# Designing a minibinder for a Leptospira methyltransferase G domain protein

How does a small protein cover a surface where oily and aromatic side chains lie beside charged and polar ones? It has to shield the first kind from water without stranding the second. That is the problem at this largely helical site on the rRNA small subunit methyltransferase G domain protein from Leptospira.

Target sequence: MESIYHVYRITKKIGSWKGMQLGDAGTGPGIPGFFFRCLKEHPIVVLIDSQKRKLSHTESFVRSNRITDVKFQFIRAEESKLFLNYVVSRGFIPYPYSVEAISDLIKTGGTYVPFLGKHDIDTKLEQKVLSYSGFHLEFSEDLSSLEFLGMRHIKFLKKISSPRHGYPRAWKDISKEIKSGNGKDRID

Starting binder, with 64 residues and two helices: MTNMEMLARLRPVVKKMIEFFSAALAARGGSNDPDTKELRKDLAVIKRNQAEILRLQAEEEAKQ

The predicted pose of the binder on its target:
């Protein structure tokens, strides 16, 4: 898994994390989210996964080494309101529905950066979900030319407004739409 | 921060994580409970990231 490269690429784009809170939505073992904490000008890192057992060993490592500025949230990211500056995800909810699902984690002016694999873009769906969720696509980069990454894509999505009324929808409504139309676009 | 500076900061942390997770796994004595299975998965992911750090360092050195 190419998590180190993603940490580098996003950090290069952002410059400095000083004073920022960065969430890793559906983080699993806390990777890549924890690696951001190891940078010189690191953010406060919030590792988010509803399955506590996935984080238990990383939590033990962090506590045993007295590492500060790492928070653990044992909640569903799509059901959380944290108002973070940045959110990253890998192998989480299928894009573009992931944007809607995590929109309440991110404050207006903040940025969502999903790490995507194989990516067939339904541009009408993408534009609808981004618009209704209050997001603007600022930057999109196809990393597939990097041989070691395989089929990879990275998007920078800025939250420019509150979501429209009724958004984000309840998770069960989002997941029903995913299953009915786009269930084959799995990226982890 | 340069690529080499970032990799140099991450490398010792990843090594320490491998040591910590390996010791925890060894203490499990080959158990197959869900926590031990998760620990094996975690260790495998961390080791892949160590290999990635080493590969990226070699690529950066080759550019010189």
């Amino acid at each position: 898994m190419e998590s180190i490269y993603h940490v580098y690429r996003i950090t290069k784009k952002i410059g400095s994390w000083k004073g920022m809170q960065l969430g890793d939505a559906g983080t699993g073992p806390g990777i890549p989210g924890f690696f951001f904490r190891c940078l010189k000008e690191h953010p406060i890192v919030v590792l988010i996964d509803s399955q506590k057992r996935k984080l238990s060993h990383t939590e033990s490592f962090v506590r045993s080494n007295r590492i500060t500025d790492v928070k653990f949230q044992f909640i569903r990211a799509e059901e959380s309101k944290l108002f973070l500056n940045y959110v990253v995800s890998r192998g989480f909810i299928p894009y573009p529905y992931s944007v809607e699902a995590i929109s309440d984690l991110i404050k207006t002016g903040g940025t969502y950066v999903p790490f995507l694999g194989k990516h067939d873009i339904d541009t009408k769906l993408e534009q609808k979900v981004l618009s209704y969720s209050g997001f603007h696509l600022e930057f999109s980069e196809d990393l597939s030319s990097l041989e070691f990454l395989g089929m990879r894509h990275i998007k920078f999505l800025k939250k420019i407004s509150s979501p429209r009324h009724g958004y984000p929808r309840a998770w069960k409504d989002i997941s029903k739409e995913i299953k009915s139309g786009n269930g084959k676009d799995r990226i982890d | 921060m340069t690529n080499m500076e970032m990799l140099a900061r991450l490398r010792p942390v990843v090594k320490k994580m491998i040591e910590f997770f390996s010791a925890a796994l060894a203490a499990r004595g080959g158990s197959n409970d869900p926590d031990t299975k998760e620990l094996r998965k975690d260790l495998a992911v961390i080791k892949r990231n160590q290999a990635e750090i080493l590969r990226l360092q070699a690529e950066e050195e080759a550019k010189q």

All structures and outcomes here are computed predictions, with no experiment behind them. Each candidate makes one or more replacements in the baseline, the best binder so far, and is compared with it.

1. Binder K16, in the first helix, rests on target F61, and binder I53, in the second, on target I4. True or false: K16T+I53V changes predicted binding very little. Result: true, and the baseline stays. Both smaller side chains keep their partners, which may explain the tolerance. Elsewhere, binder L7 and L56 reach target Y8, while binder L10 leaves target C38.

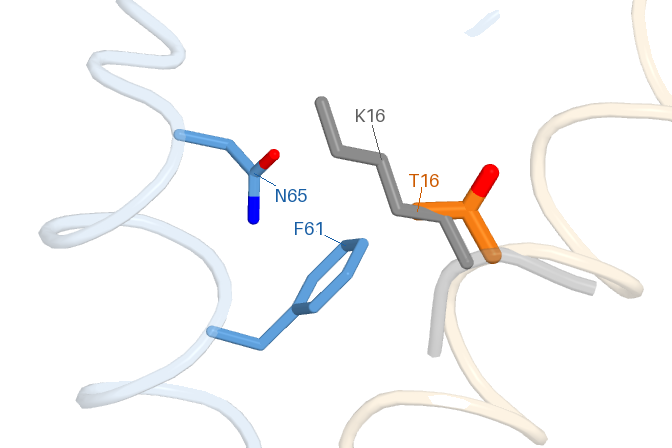
K16T beside target F61 and N65, with the old side chain gray, the new one orange and target residues blue. In every panel, a dashed line is a polar contact in that particular model; the description keeps to bonds found in a majority of the models.

2. Binder L39, in the second helix, lies against target H57. Does L39Y strengthen or weaken the modelled complex? Result: it weakens it greatly. No reliable binding arrangement emerges, so there are no new contacts to read. Tyrosine's rigid ring may be too large for the space leucine fills.

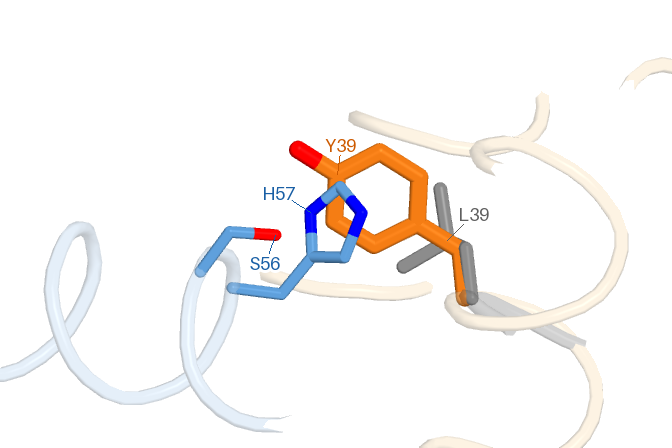
L39Y laid onto the earlier design's pose, with target S56 and H57.

3. Return to binder K16, against target F61. Is K16L likely to make the binder stickier? Result: no, it is predicted to be far less sticky. The binder cannot be placed with confidence. Leucine might seem a natural partner for an aromatic ring, but this position may need a side chain that also gets along with water, as lysine and threonine do.

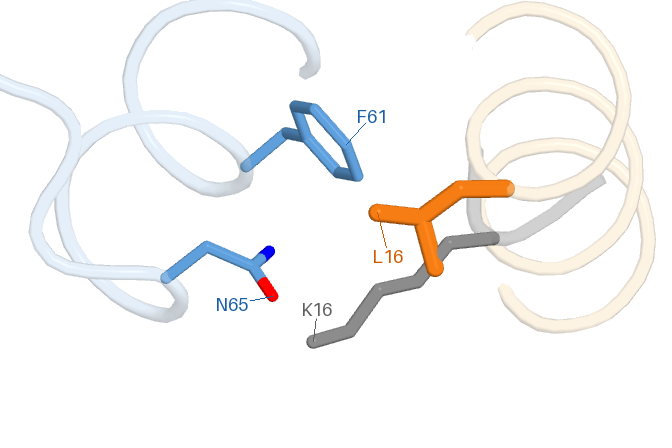
K16L with target F61 and N65.

4. Binder R9, in the first helix, hydrogen-bonds to the backbone of target C38 and leans on target L39 and K40. True or false: R9M leaves computed binding nearly unchanged. Result: false; it deteriorates sharply, and the binder's placement becomes uncertain. Methionine offers a long flexible chain but lacks arginine's charge and hydrogen-bond donors, a plausible source of the loss.

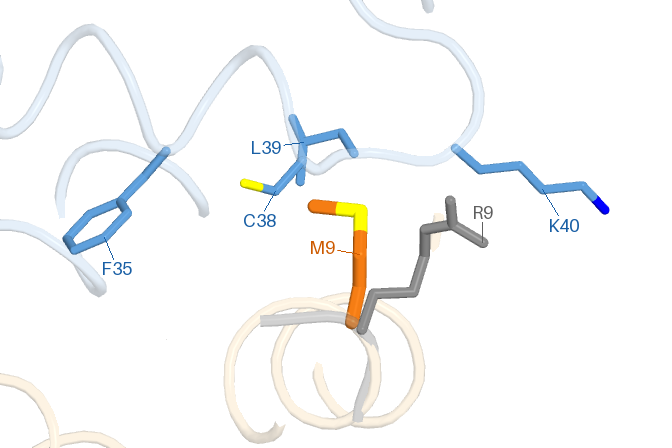
R9M overlaid on the earlier design's pose, with target F35, C38, L39 and K40.

5. Binder F20, in the first helix, covers target S60, F61 and S64, while binder R55, in the second, meets target F148. Does F20L+R55F strengthen or weaken the predicted complex? Result: it weakens it severely. Binder F55 still meets target F148, but L20 shifts to target H57. Binder M17 loses target F61, and binder L39 loses target H57. Disturbed packing around position 20 is a reasonable suspect, though the two replacements cannot be separated.

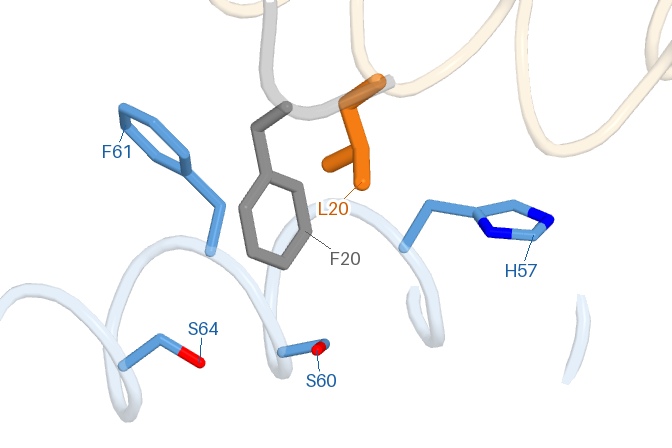
F20L with target H57, S60, F61 and S64.

6. Consider again binder K16 on target F61 and binder I53 on target I4. Is K16R+I53K likely to give a stickier binder? Result: no, binding is expected to be much weaker, and no dependable pose appears. Arginine preserves the charge at 16, whereas lysine brings a new charge to a hydrophobic contact at 53. The second looks more disruptive, but either could be responsible.

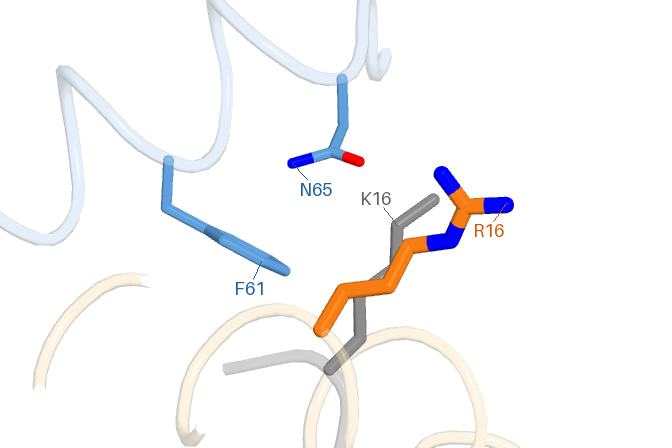
K16R superimposed on the earlier design's pose, with target F61 and N65.

7. Early in the first helix, binder M6 nestles against target Y8 and L39. True or false: M6S makes little difference to modelled binding. Result: false; it deteriorates. Serine loses target Y8 and only grazes target L39. It is probably too short and polar to cover this patch, and new contacts elsewhere, including binder V13 with target F61, do not compensate.

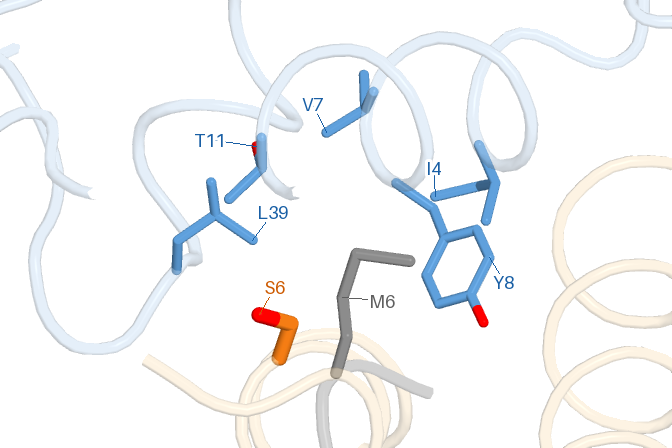
M6S among target I4, V7, Y8, T11 and L39.

8. Binder I53 makes an aliphatic contact with target I4. Does I53H strengthen or weaken the computed complex? Result: it weakens it greatly. Histidine still touches target I4, although neighboring binder E52 no longer does. That small change hardly explains so large a loss; perhaps a polar ring suits this spot less well than isoleucine or valine.

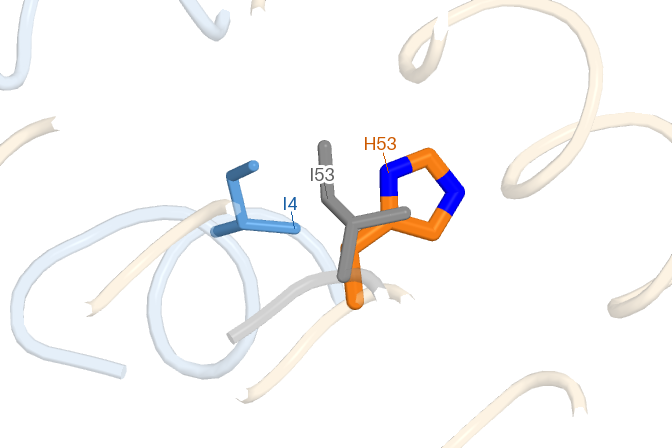
I53H beside target I4.

9. Late in the second helix, binder R55 lies against target F148. Is R55K likely to make the binder stickier? Result: yes, it is predicted to be stickier, and R55K enters the baseline. Lysine keeps the contact with target F148. Binder E52 gains a hydrogen bond to the backbone of target I4, binder L56 reaches that same residue, and binder F21 meets target T58. The benefit may therefore come from a small resettling of the binder.

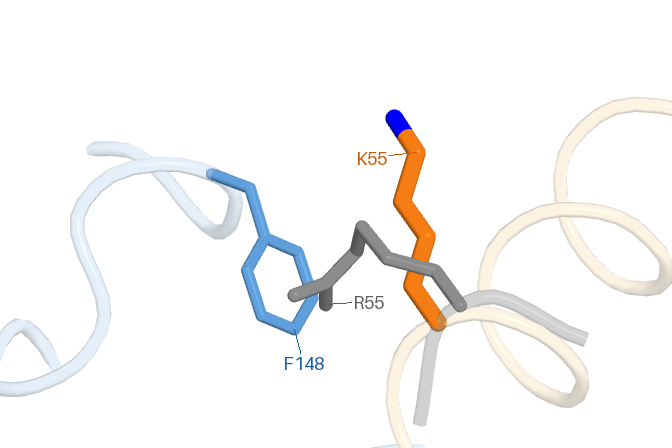
R55K beside target F148.

10. Binder K55 now holds that place on target F148. True or false: K55W barely alters predicted binding. Result: true, so lysine stays. Tryptophan touches target L146 instead. Binder E52 gains a hydrogen bond to the backbone of target S3 but loses a salt bridge with target R152, and binder D42 and R48 lose contacts too. Gains and losses may roughly cancel.

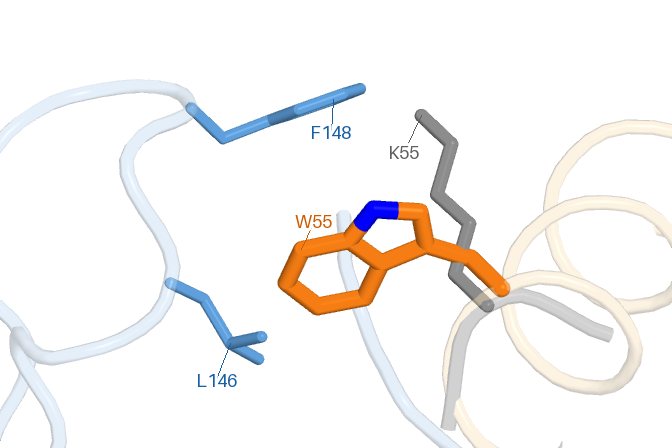
K55W with target L146 and F148.

11. Binder L39 presents a hydrocarbon surface to target H57. Does L39S strengthen or weaken the modelled complex? Result: it weakens it sharply. Serine hydrogen-bonds to target H57, yet binder F20 loses target S64 and binder F21 loses target T58. Since tyrosine also fares badly here, leucine's particular size and oily character seem to matter more than an added hydrogen bond.

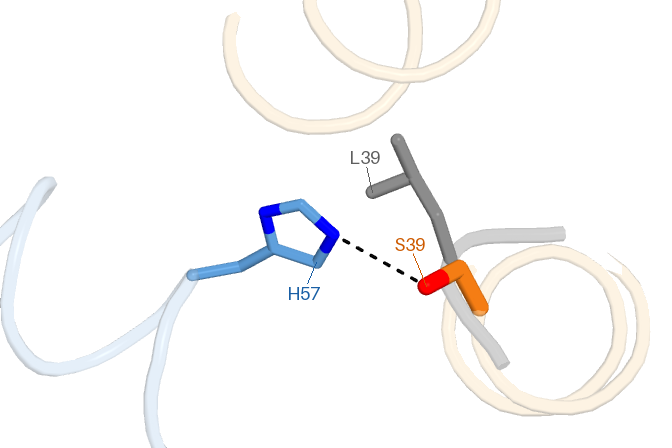
L39S beside target H57.

12. Binder K16 still rests on target F61. With R55K in place, is K16L likely to make the binder stickier? Result: no, predicted binding is again far weaker, with no trustworthy placement. The improvement in the other helix evidently does not make leucine acceptable here.

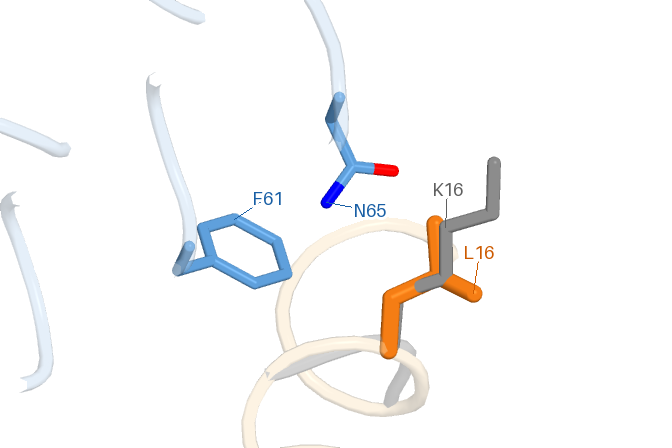
K16L laid onto the earlier design's pose, with target F61 and N65.

13. Recall binder F20, whose ring spans target S60, F61 and S64. True or false: F20M has little effect on computed binding. Result: false; it falls steeply. Methionine keeps target S60 and F61 and adds H57, but misses S64, while binder F21 loses target T58. A flexible hydrophobic chain apparently cannot reproduce the ring's fit.

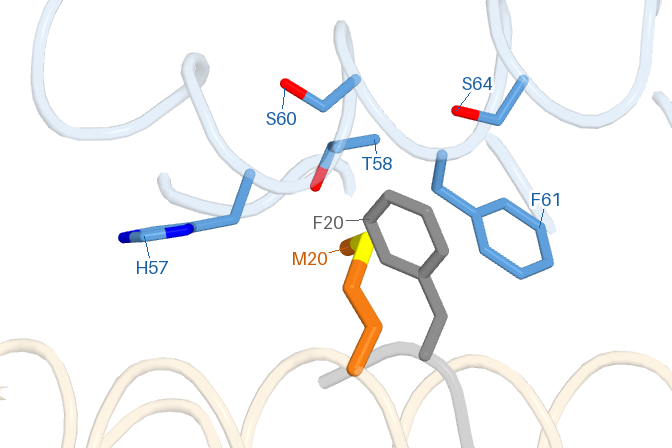
F20M among target H57, T58, S60, F61 and S64.

14. At binder position 16, lysine's long stem lies along target F61. Does K16I strengthen or weaken the predicted complex? Result: it weakens it greatly, leaving the binding arrangement unresolved. Isoleucine branches near the backbone just as the tolerated threonine does, so lost polarity or extra hydrophobic bulk is a likelier cause than branching alone.

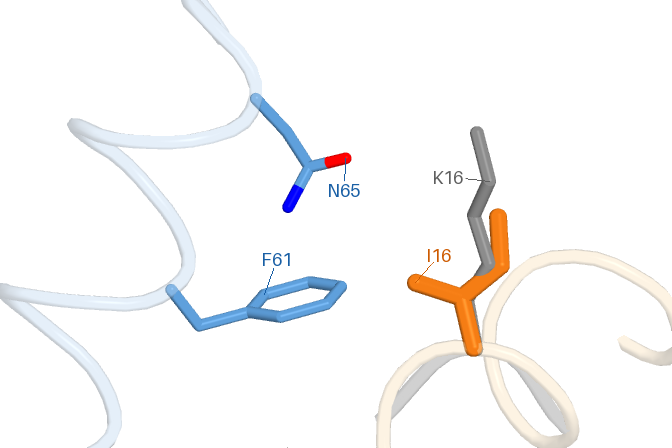
K16I overlaid on the earlier design's pose, with target F61 and N65.

15. At the start of the first helix, binder N3 touches target Y8 and hydrogen-bonds to it. Is N3F likely to make the binder stickier? Result: yes, stronger binding is expected, and N3F joins the baseline. Phenylalanine gives up the hydrogen bond but lies against both target Y5 and Y8. This aromatic packing plausibly outweighs losses elsewhere, including the salt bridge from binder E52 to target R152.

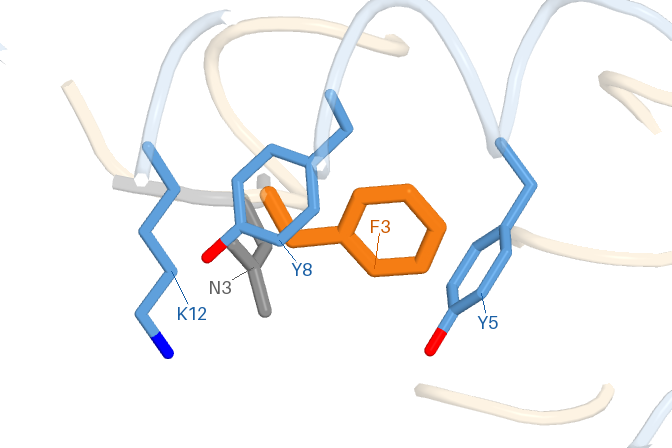
N3F with target Y5, Y8 and K12.

16. Binder F20 covers target S60, F61 and S64, and binder E38, in the second helix, touches target R53 and K54. True or false: F20D+E38Q changes modelled binding very little. Result: false; it improves, and both replacements are carried forward. Binder D20 keeps target F61 and hydrogen-bonds to target N65. Binder Q38 adds target H57 to its partners, and binder F21 reaches target F61. Aspartate may offer a polar attachment that leucine and methionine cannot, but neither replacement can be credited alone.

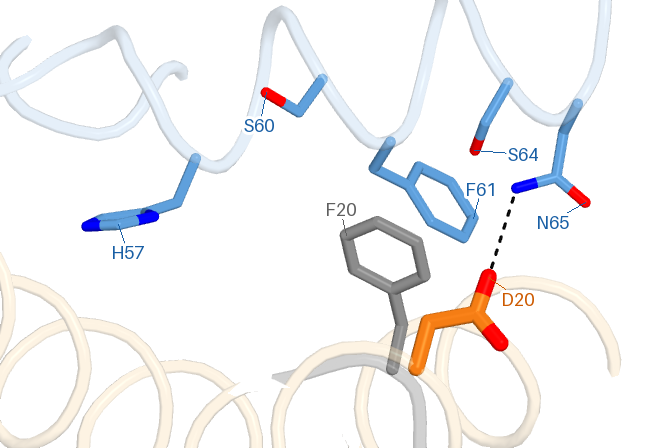
F20D among target H57, S60, F61, S64 and N65.

17. Binder F21, in the first helix, now contacts target H57 and F61, while binder Q38 meets target R53, K54 and H57. Is F21H+Q38E likely to make the binder stickier? Result: no, it is predicted to be less sticky, and the baseline stays. Binder H21 loses target F61, and binder E38 loses target H57. Either loss could matter, and gains elsewhere, such as binder V45 on target I31, do not make up the difference.

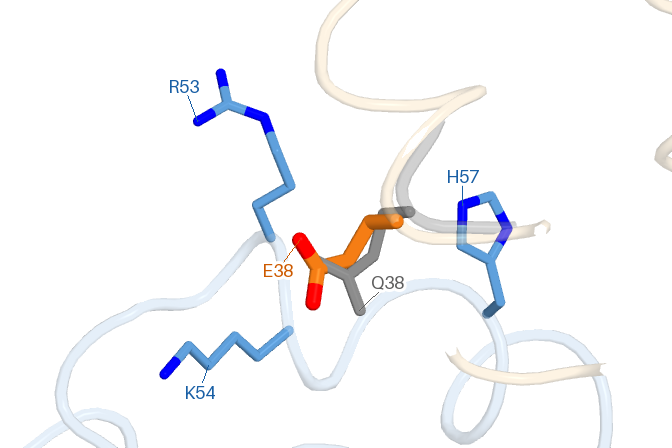
Q38E with target R53, K54 and H57.

The best design overall is candidate 16, which carries N3F+F20D+E38Q+R55K. It is predicted to bind far better than the starting binder, and its interface is modelled with confidence.

Final sequence: MTFMEMLARLRPVVKKMIEDFSAALAARGGSNDPDTKQLRKDLAVIKRNQAEILKLQAEEEAKQ

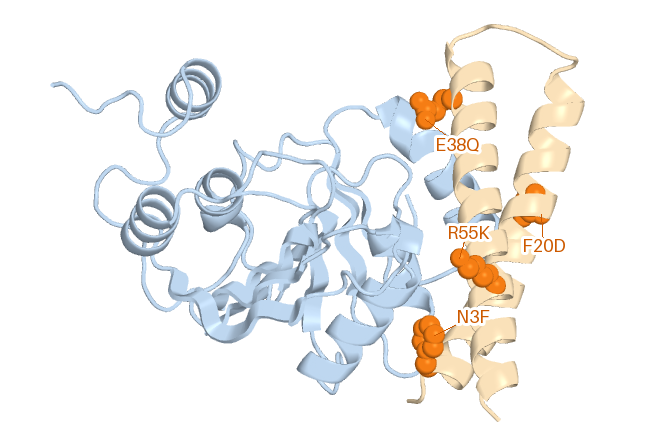
The whole final complex, with the target pale blue, the binder pale orange and side chains that differ from the start as orange spheres.

What, then, does this target want? The predictions favor hydrophobic cover along the binder's first helix: an aromatic ring at 3 for target Y5 and Y8, and a long nonpolar chain at 6 for target Y8 and L39. Binder L10, V13, V14 and M17 continue that cover over target F34, F35 and C38, though they go untested. On the second helix, the favored choices are leucine at 39 against target H57 and an aliphatic residue at 53 against target I4.

Around target H57, F61 and N65, the predictions favor mixed chemistry: binder D20 together with Q38, phenylalanine retained at 21, and lysine, or possibly threonine, at 16. They also favor keeping arginine at 9. At 55, lysine does better than arginine and tryptophan about matches lysine, although this position is not among the final interface contacts.

The predictions argue against leucine or isoleucine at binder position 16, methionine at 9 or 20, serine at 6 or 39, tyrosine at 39 and histidine at 53.